Side-chain swaps in a minibinder for a bacterial tetraphosphatase

The target is a symmetrical bis(5'-nucleosyl)-tetraphosphatase from an unclassified member of Candidatus Margulisiibacteriota.

Target sequence: MKEDVSVIGLSIDKYSLNDIRGYLEKKLDIRRFVHSLEVAKVAVNIASYYKVSQEKAEIAGLLHDCSRYLTHEEYLAIAIKNGVTPDEIEFKSPVLLHAFVSSIIAEEEYSIIDDDILSAIRKHTTGDADMSELDKIIYIADFIEPTRGLDSRIINHINQYIYKDLNRAAYLVVEEVIAYLKNSNKYIHPRTLSFQLNLMSNINEK

Starting binder sequence: DSDDELEEAFEIFMYQVKIILKLFKKFAKSKKEKKAFKRALMKVIKYYLKKVGGMDDNEELDKLVEIIALLLMKKYLN

All structures and outcomes here are predictions from a structural model, plausible but untested by experiment.

1. Q: Binder Ile20, in the first helix, rests against target Phe91. With isoleucine 20 to proline, is predicted binding tightened or loosened? A: Greatly loosened, by the look of it. The model cannot place this candidate reliably, and the swap is dropped. Proline lacks the backbone hydrogen a helix needs, so it probably distorts the helix while removing a nonpolar contact.

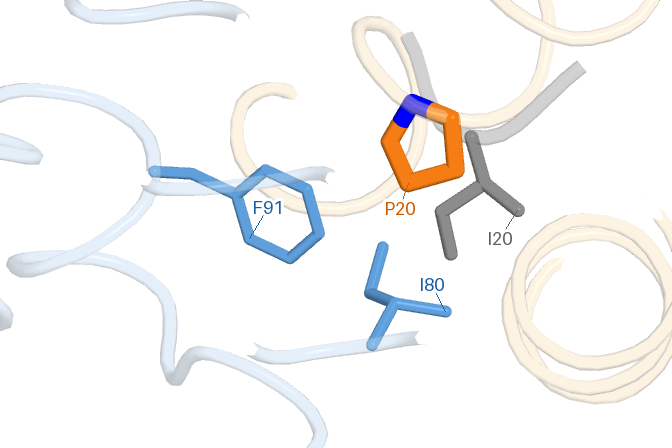
Isoleucine 20 to proline, overlaid on the earlier pose near target Ile80 and Phe91, with the old side chain gray, the new one orange and target residues blue. Only one of the repeated predictions is pictured each time, with dashes for its possible hydrogen bonds; the discussion ignores those that don't recur across predictions.

2. Q: Binder Ile19 touches target Phe91, Leu23 meets target Glu73 and Leu76, and Glu33 forms a salt bridge with target Lys81. After isoleucine 19 to leucine, leucine 23 to lysine and glutamate 33 to proline, is the binder predicted to attach better? A: No, far less well, so none is kept. Its placement becomes uncertain. Charge at a nonpolar contact and proline in the second helix are both plausible causes.

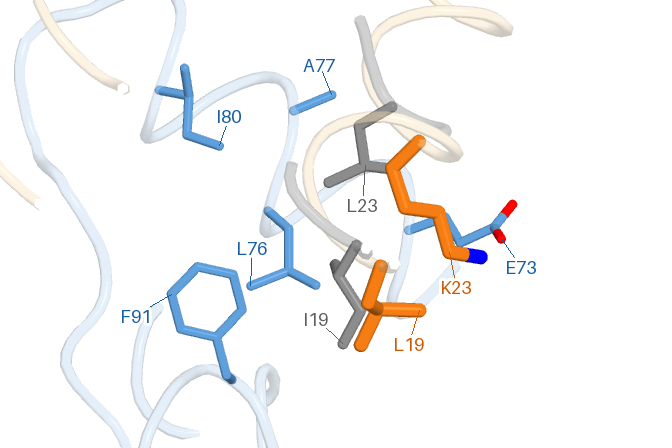
Leucine 23 to lysine and isoleucine 19 to leucine, overlaid on the earlier pose near target Glu73, Leu76 and Phe91.

3. Q: Binder Phe37, in the second helix, lies against target Ala77, Ile80 and Lys81. Is phenylalanine 37 to arginine predicted to be affinity-enhancing, affinity-reducing or neutral? A: Strongly affinity-reducing, and it is discarded. No dependable binding arrangement emerges. Arginine probably suits this largely nonpolar patch poorly, and its positive charge may repel target Lys81.

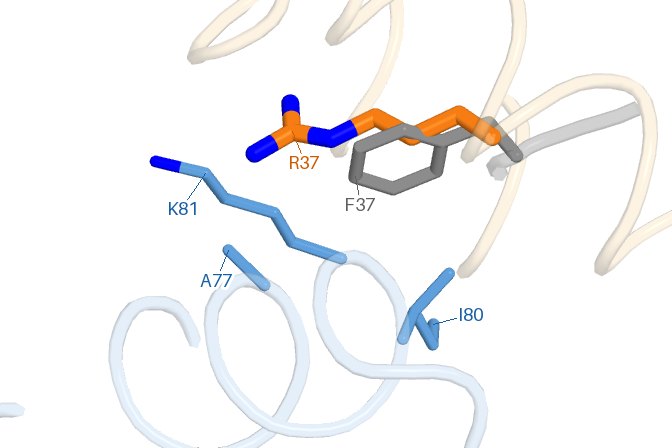
Phenylalanine 37 to arginine, with target Ala77, Ile80 and Lys81.

4. Q: Binder Leu23 contacts target Glu73 and Leu76, Phe27 covers target Glu73, Glu74 and Ala77, and Lys43 touches target Thr85. Are leucine 23 to glutamate, phenylalanine 27 to tyrosine and lysine 43 to glutamine a predicted help, a hindrance or neither? A: A major hindrance, and all are dropped. The model finds no convincing fit. Glutamate may repel target Glu73, though the swaps cannot be judged separately.

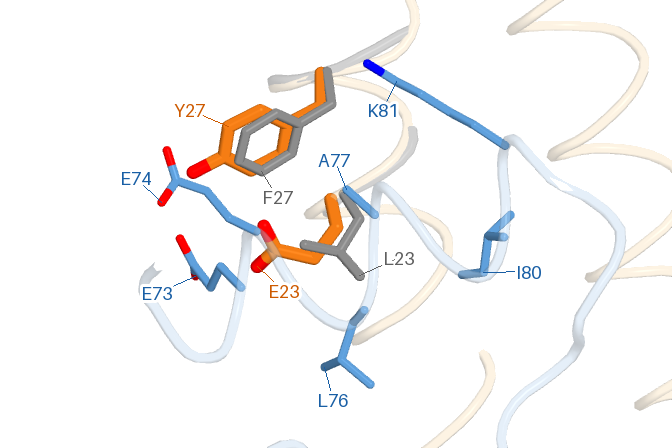
Phenylalanine 27 to tyrosine and leucine 23 to glutamate, overlaid on the earlier pose near target Glu73, Glu74, Leu76 and Ala77.

5. Q: Binder Tyr15, in the first helix, only grazes target Phe91. What is the predicted binding consequence of tyrosine 15 to glutamate? A: Essentially unaltered binding, and Tyr15 stays. Glutamate makes no lasting contact with the target, which suggests that the ring's glancing touch contributes little.

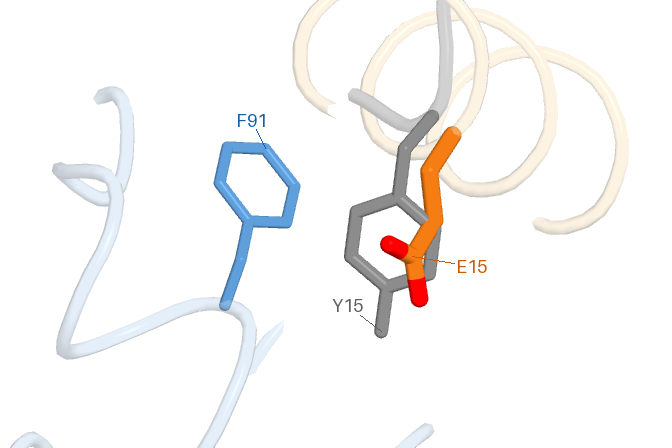
Tyrosine 15 to glutamate, with target Phe91.

6. Q: Binder Phe27 and Phe37 share target Ala77, while Tyr47 sits clear of the target. With phenylalanine 27 to valine, phenylalanine 37 to tyrosine and tyrosine 47 to aspartate, is predicted binding tightened or loosened? A: Sharply loosened, so none is kept. Val27 merely brushes target Ala77, Tyr37 touches target Ile80 and hydrogen-bonds to the Ala77 backbone, and Asp47 stays clear. Binder Leu23 and Ala40 reach target Ala77 and Thr85, respectively, but probably cannot replace the lost aromatic coverage.

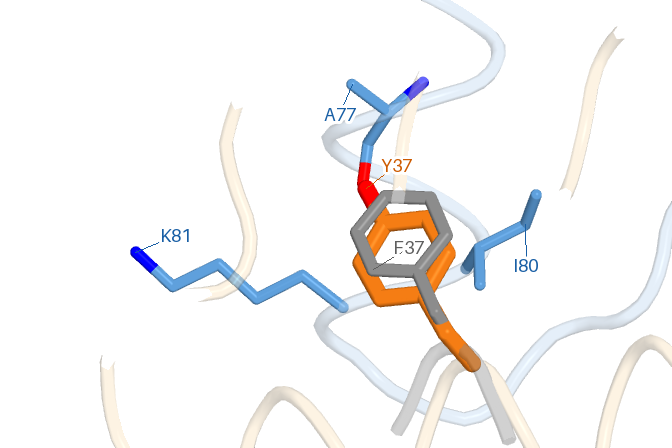
Phenylalanine 37 to tyrosine, with target Ala77, Ile80 and Lys81.

7. Q: Binder Ile12 touches target Glu88, Glu33 pairs with target Lys81, and Ala40 meets target Ile80. After isoleucine 12 to arginine, glutamate 33 to glutamine and alanine 40 to leucine, should the model show better attachment? A: No, predicted attachment is much poorer, and the candidate is set aside. Its position on the target is unresolved. Glutamine cannot form the salt bridge and leucine may crowd the interface, but neither effect is isolated.

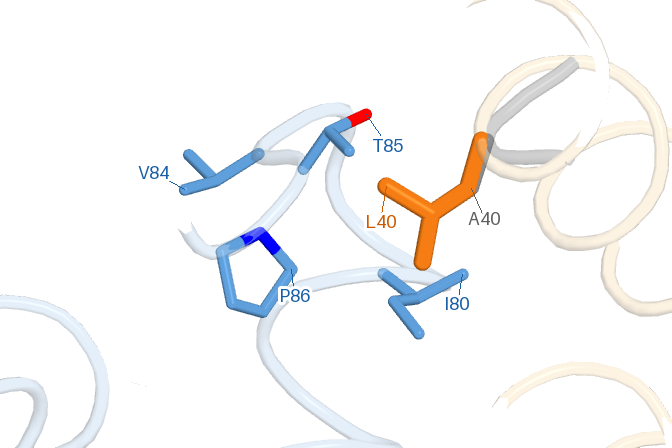
Alanine 40 to leucine, overlaid on the earlier pose near target Ile80, Val84, Thr85 and Pro86.

8. Q: Binder Asp4, early in the first helix, makes no regular contact with the target. Is aspartate 4 to glutamate predicted to be affinity-enhancing, affinity-reducing or neutral? A: Affinity-enhancing, and this becomes the best design so far. Glu4 also stays off the target, so contacts do not explain the gain. Glutamate generally suits helices better than aspartate and may steady this one.

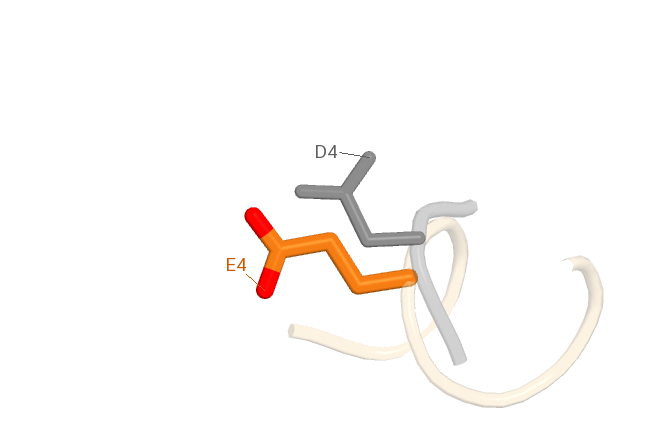
Aspartate 4 to glutamate, with no target residue near enough to draw.

9. Q: Binder Lys32 is clear of the target, Phe37 meets target Ala77, Ile80 and Lys81, and Lys43 touches target Thr85. What is the computed verdict on lysine 32 to arginine, phenylalanine 37 to tyrosine and lysine 43 to methionine? A: A hindrance, so none is retained. Arg32 grazes target Lys81 and Met43 still meets target Thr85. Tyr37 hydrogen-bonds to the target's Ala77 backbone but leaves Lys81, and binder Phe27 loses its backbone hydrogen bond to that lysine. A looser hold there may be responsible.

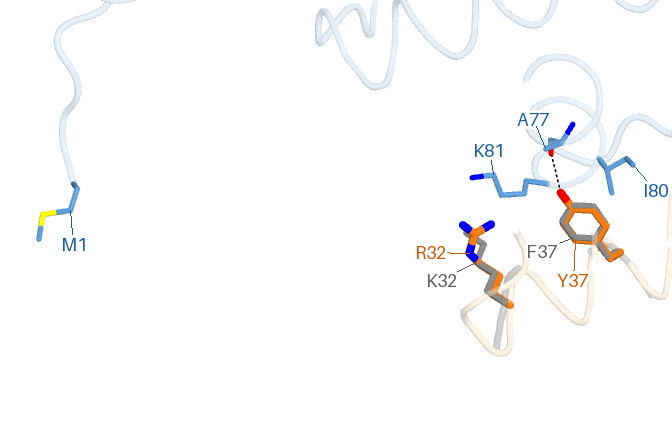
Phenylalanine 37 to tyrosine and lysine 32 to arginine, with target Ala77, Ile80 and Lys81.

10. Q: Binder Ile20, Glu33 and Lys43 contact target Phe91, Lys81 and Thr85, respectively. How does predicted binding respond to isoleucine 20 to phenylalanine, glutamate 33 to arginine and lysine 43 to methionine? A: It is greatly reduced, and the swaps are dropped. No trustworthy complex forms in the model. Arginine could turn attraction to target Lys81 into repulsion, and the new ring may be too bulky.

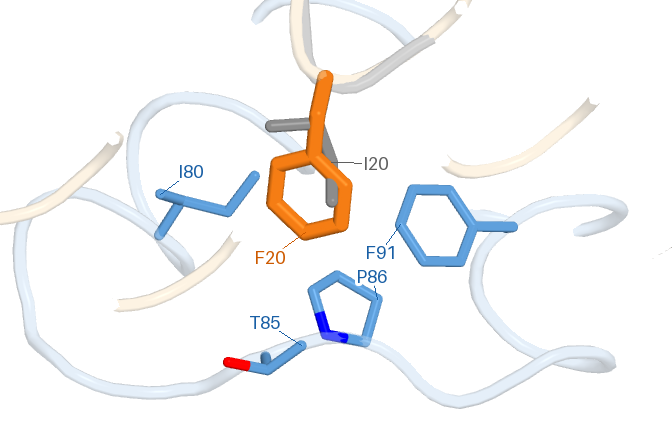
Isoleucine 20 to phenylalanine, overlaid on the earlier pose near target Ile80, Pro86 and Phe91.

11. Q: Binder Phe37 sits against target Ala77, Ile80 and Lys81. With phenylalanine 37 to tryptophan alone, is predicted binding tightened or loosened? A: Much loosened, so Phe37 stays. Trp37 keeps only target Ala77 and Ile80. Binder Gln16 gains target Glu88, but binder Ala36 loses target Lys81, and binder Phe27 loses both target Glu73 and its hydrogen bond to Lys81. The larger ring probably pushes its neighbours out of place.

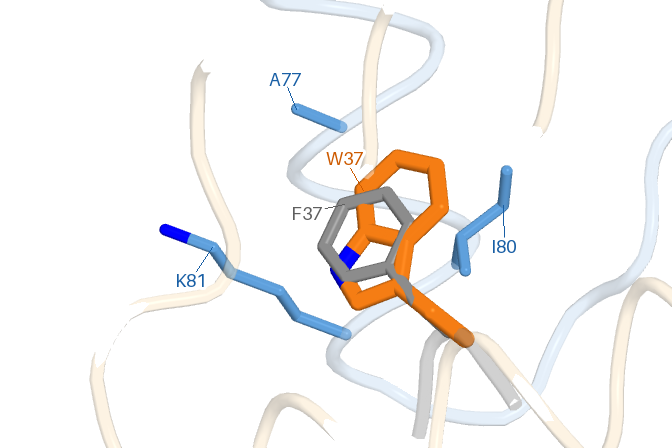
Phenylalanine 37 to tryptophan, with target Ala77, Ile80 and Lys81.

12. Q: Binder Gln16, Ala40 and Lys43 touch target Phe91, Ile80 and Thr85, respectively. After glutamine 16 to histidine, alanine 40 to threonine and lysine 43 to asparagine, is the binder predicted to attach better? A: Yes, and all three join Glu4 in the best design so far. The old contacts persist, while His16 adds target Glu88, Thr40 adds target Thr85, and Asn43 hydrogen-bonds to that same threonine. These polar side chains seem to fill out the interface without crowding it, though the credit belongs to the set.

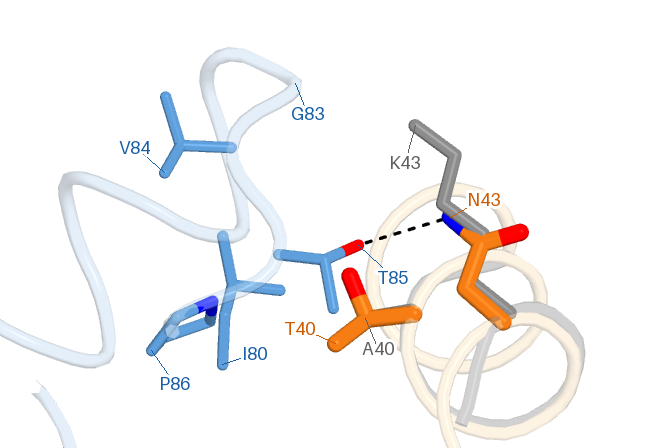
Alanine 40 to threonine and lysine 43 to asparagine, with target Ile80, Gly83 and Thr85.

13. Q: Binder Ile12, in the first helix, leans on target Glu88. Is isoleucine 12 to threonine predicted to be affinity-enhancing, affinity-reducing or neutral? A: Neutral, and Ile12 remains. Threonine preserves the contact. Both side chains branch close to the backbone, and that shape may be enough here.

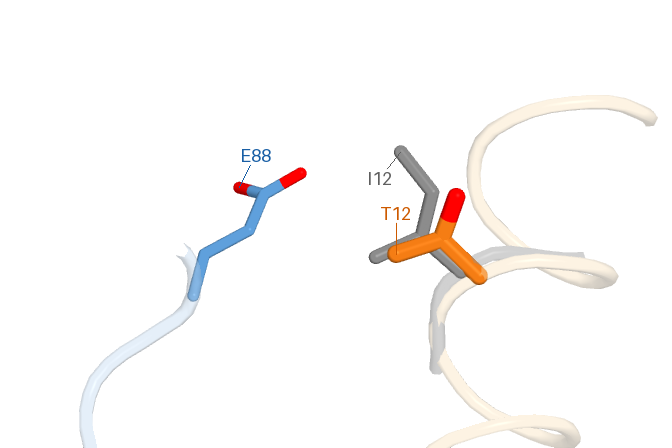
Isoleucine 12 to threonine, with target Glu88.

14. Q: Binder Met42, in the second helix, does not engage the target. Is methionine 42 to lysine a predicted help, a hindrance or neither? A: Neither, really, and it is not adopted. Lys42 is also outside the interface, where its charge can presumably face water.

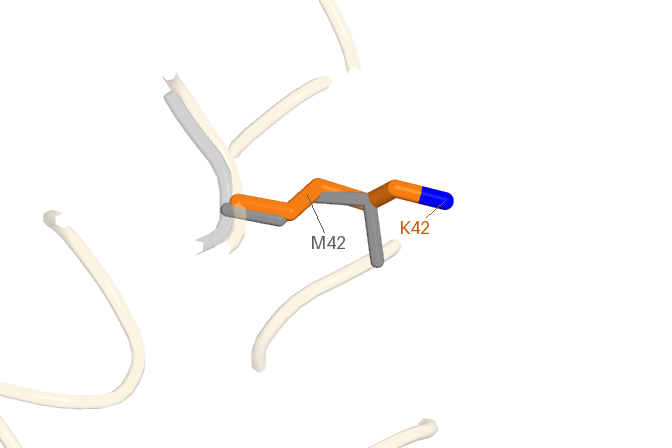
Methionine 42 to lysine, with no target residue near enough to draw.

15. Q: Binder Asn43 touches and hydrogen-bonds to Thr85 in a target loop. What is the predicted binding consequence of asparagine 43 to arginine? A: Reduced binding, so Asn43 stays. Arginine keeps both interactions and adds a hydrogen bond to the backbone of target Gly83, so contacts do not explain the decline. Immobilising a long, flexible side chain may cost more than the bond returns.

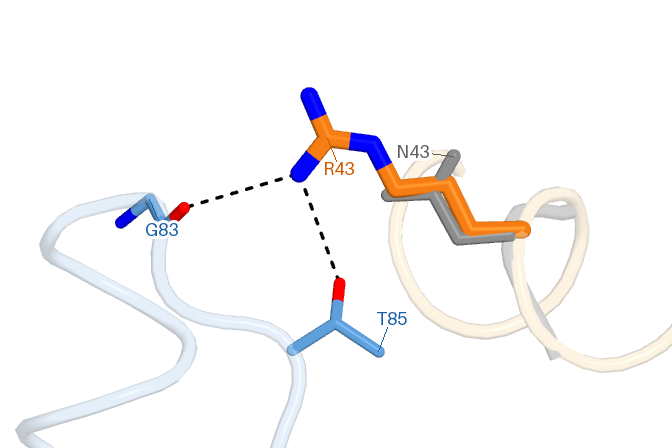
Asparagine 43 to arginine, with target Gly83 and Thr85.

16. Q: Binder Lys22 forms a salt bridge with target Glu73, while Glu7 and Lys32 have no regular target partner. With glutamate 7 to glutamine, lysine 22 to arginine and lysine 32 to arginine, is predicted binding tightened or loosened? A: Seemingly neither, and none is carried forward. Gln7 stays clear, Arg22 keeps the bridge, and Arg32 hydrogen-bonds to the backbone of target Lys81. Either positive side chain appears to serve at position 22.

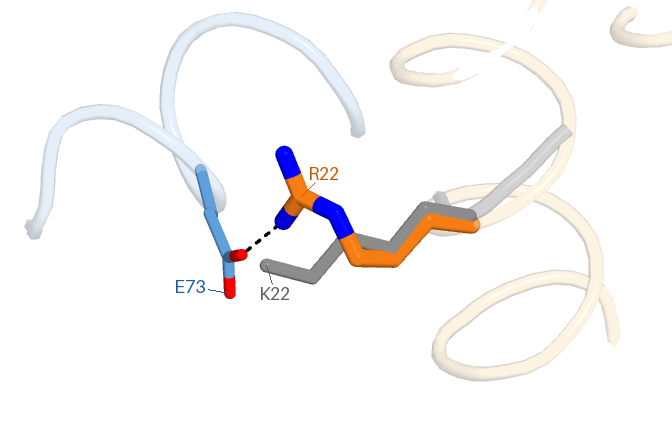
Lysine 22 to arginine, with target Glu73.

17. Q: Binder Leu23 meets target Glu73 and Leu76, while Glu33 and Ala36 both contact target Lys81. After leucine 23 to lysine, glutamate 33 to aspartate and alanine 36 to proline, is the binder predicted to attach better? A: No, far less well, and all are discarded. The model cannot settle where it sits. Lysine removes a nonpolar contact, aspartate has a shorter reach and proline may kink the helix; any could contribute.

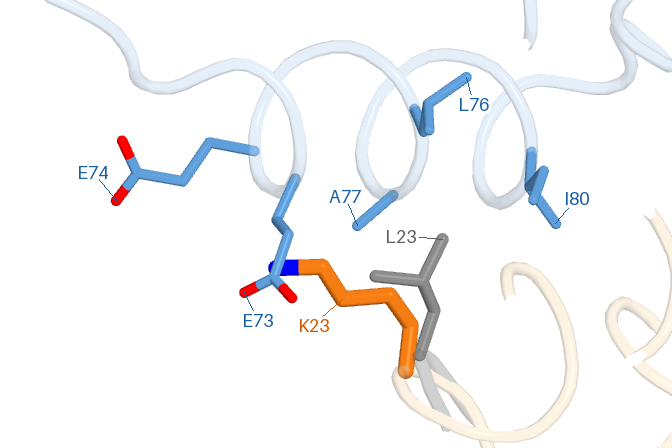
Leucine 23 to lysine, overlaid on the earlier pose near target Glu73, Leu76 and Ala77.

18. Q: Binder His16 spans target Glu88 and Phe91, Arg39 skims target Gly83, and Asn43 hydrogen-bonds to target Thr85. Together, are histidine 16 to serine, arginine 39 to glycine and asparagine 43 to tyrosine predicted to be affinity-enhancing, affinity-reducing or neutral? A: Strongly affinity-reducing, so none is kept. Ser16 retains only target Phe91, Gly39 loses touch, and Tyr43 meets target Thr85 without the hydrogen bond. Binder Ala36 shifts from target Lys81 to Ile80. Lost contacts and a helix softened by glycine may both matter.

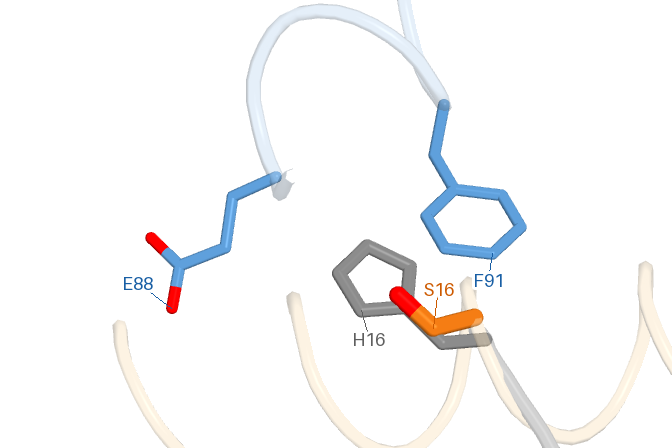
Histidine 16 to serine, with target Glu88 and Phe91.

The best design overall is candidate 12, which carries Glu4, His16, Thr40 and Asn43. It is predicted to bind better than the starting design, and its interface is modelled with confidence.

Final binder sequence: DSDEELEEAFEIFMYHVKIILKLFKKFAKSKKEKKAFKRTLMNVIKYYLKKVGGMDDNEELDKLVEIIALLLMKKYLN

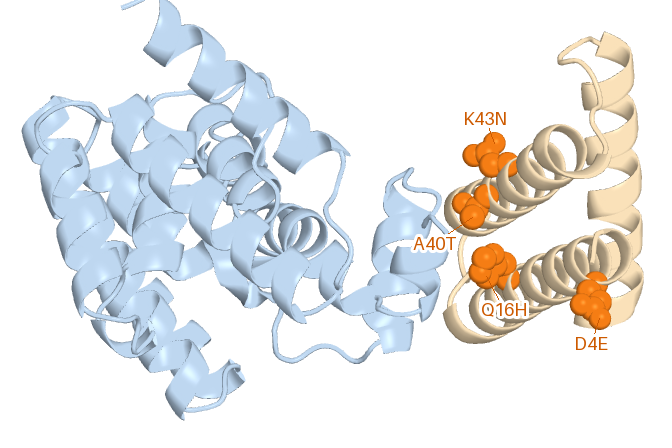
The whole final complex, with the target pale blue, the binder pale orange and side chains that differ from the start as orange spheres.

Against this target, the predictions favor two unbroken helices with closely fitted nonpolar side chains. Binder Phe37 suits target Ala77, Ile80 and Lys81, where neither arginine nor tryptophan can replace it. Binder Ile19 and Ile20 cover target Phe91, while Leu23 and Phe27 cover the stretch from target Glu73 to Ala77, although most of these positions are varied only in combination.

Around this core, the favored design pairs opposite charges: positive side chains at binder positions 22 and 26 for target Glu73, and binder Glu33 for target Lys81. Binder His16, Thr40 and Asn43 are favored as a set, reaching target Glu88, Phe91, Ile80 and Thr85, and Glu4 helps from outside the interface. Binder positions 12, 15 and 42 tolerate the swaps tried singly.

The predictions argue against proline in the helices, charge or extra bulk in the core, and trading a compact hydrogen-bonding side chain for a long one merely to gain another bond.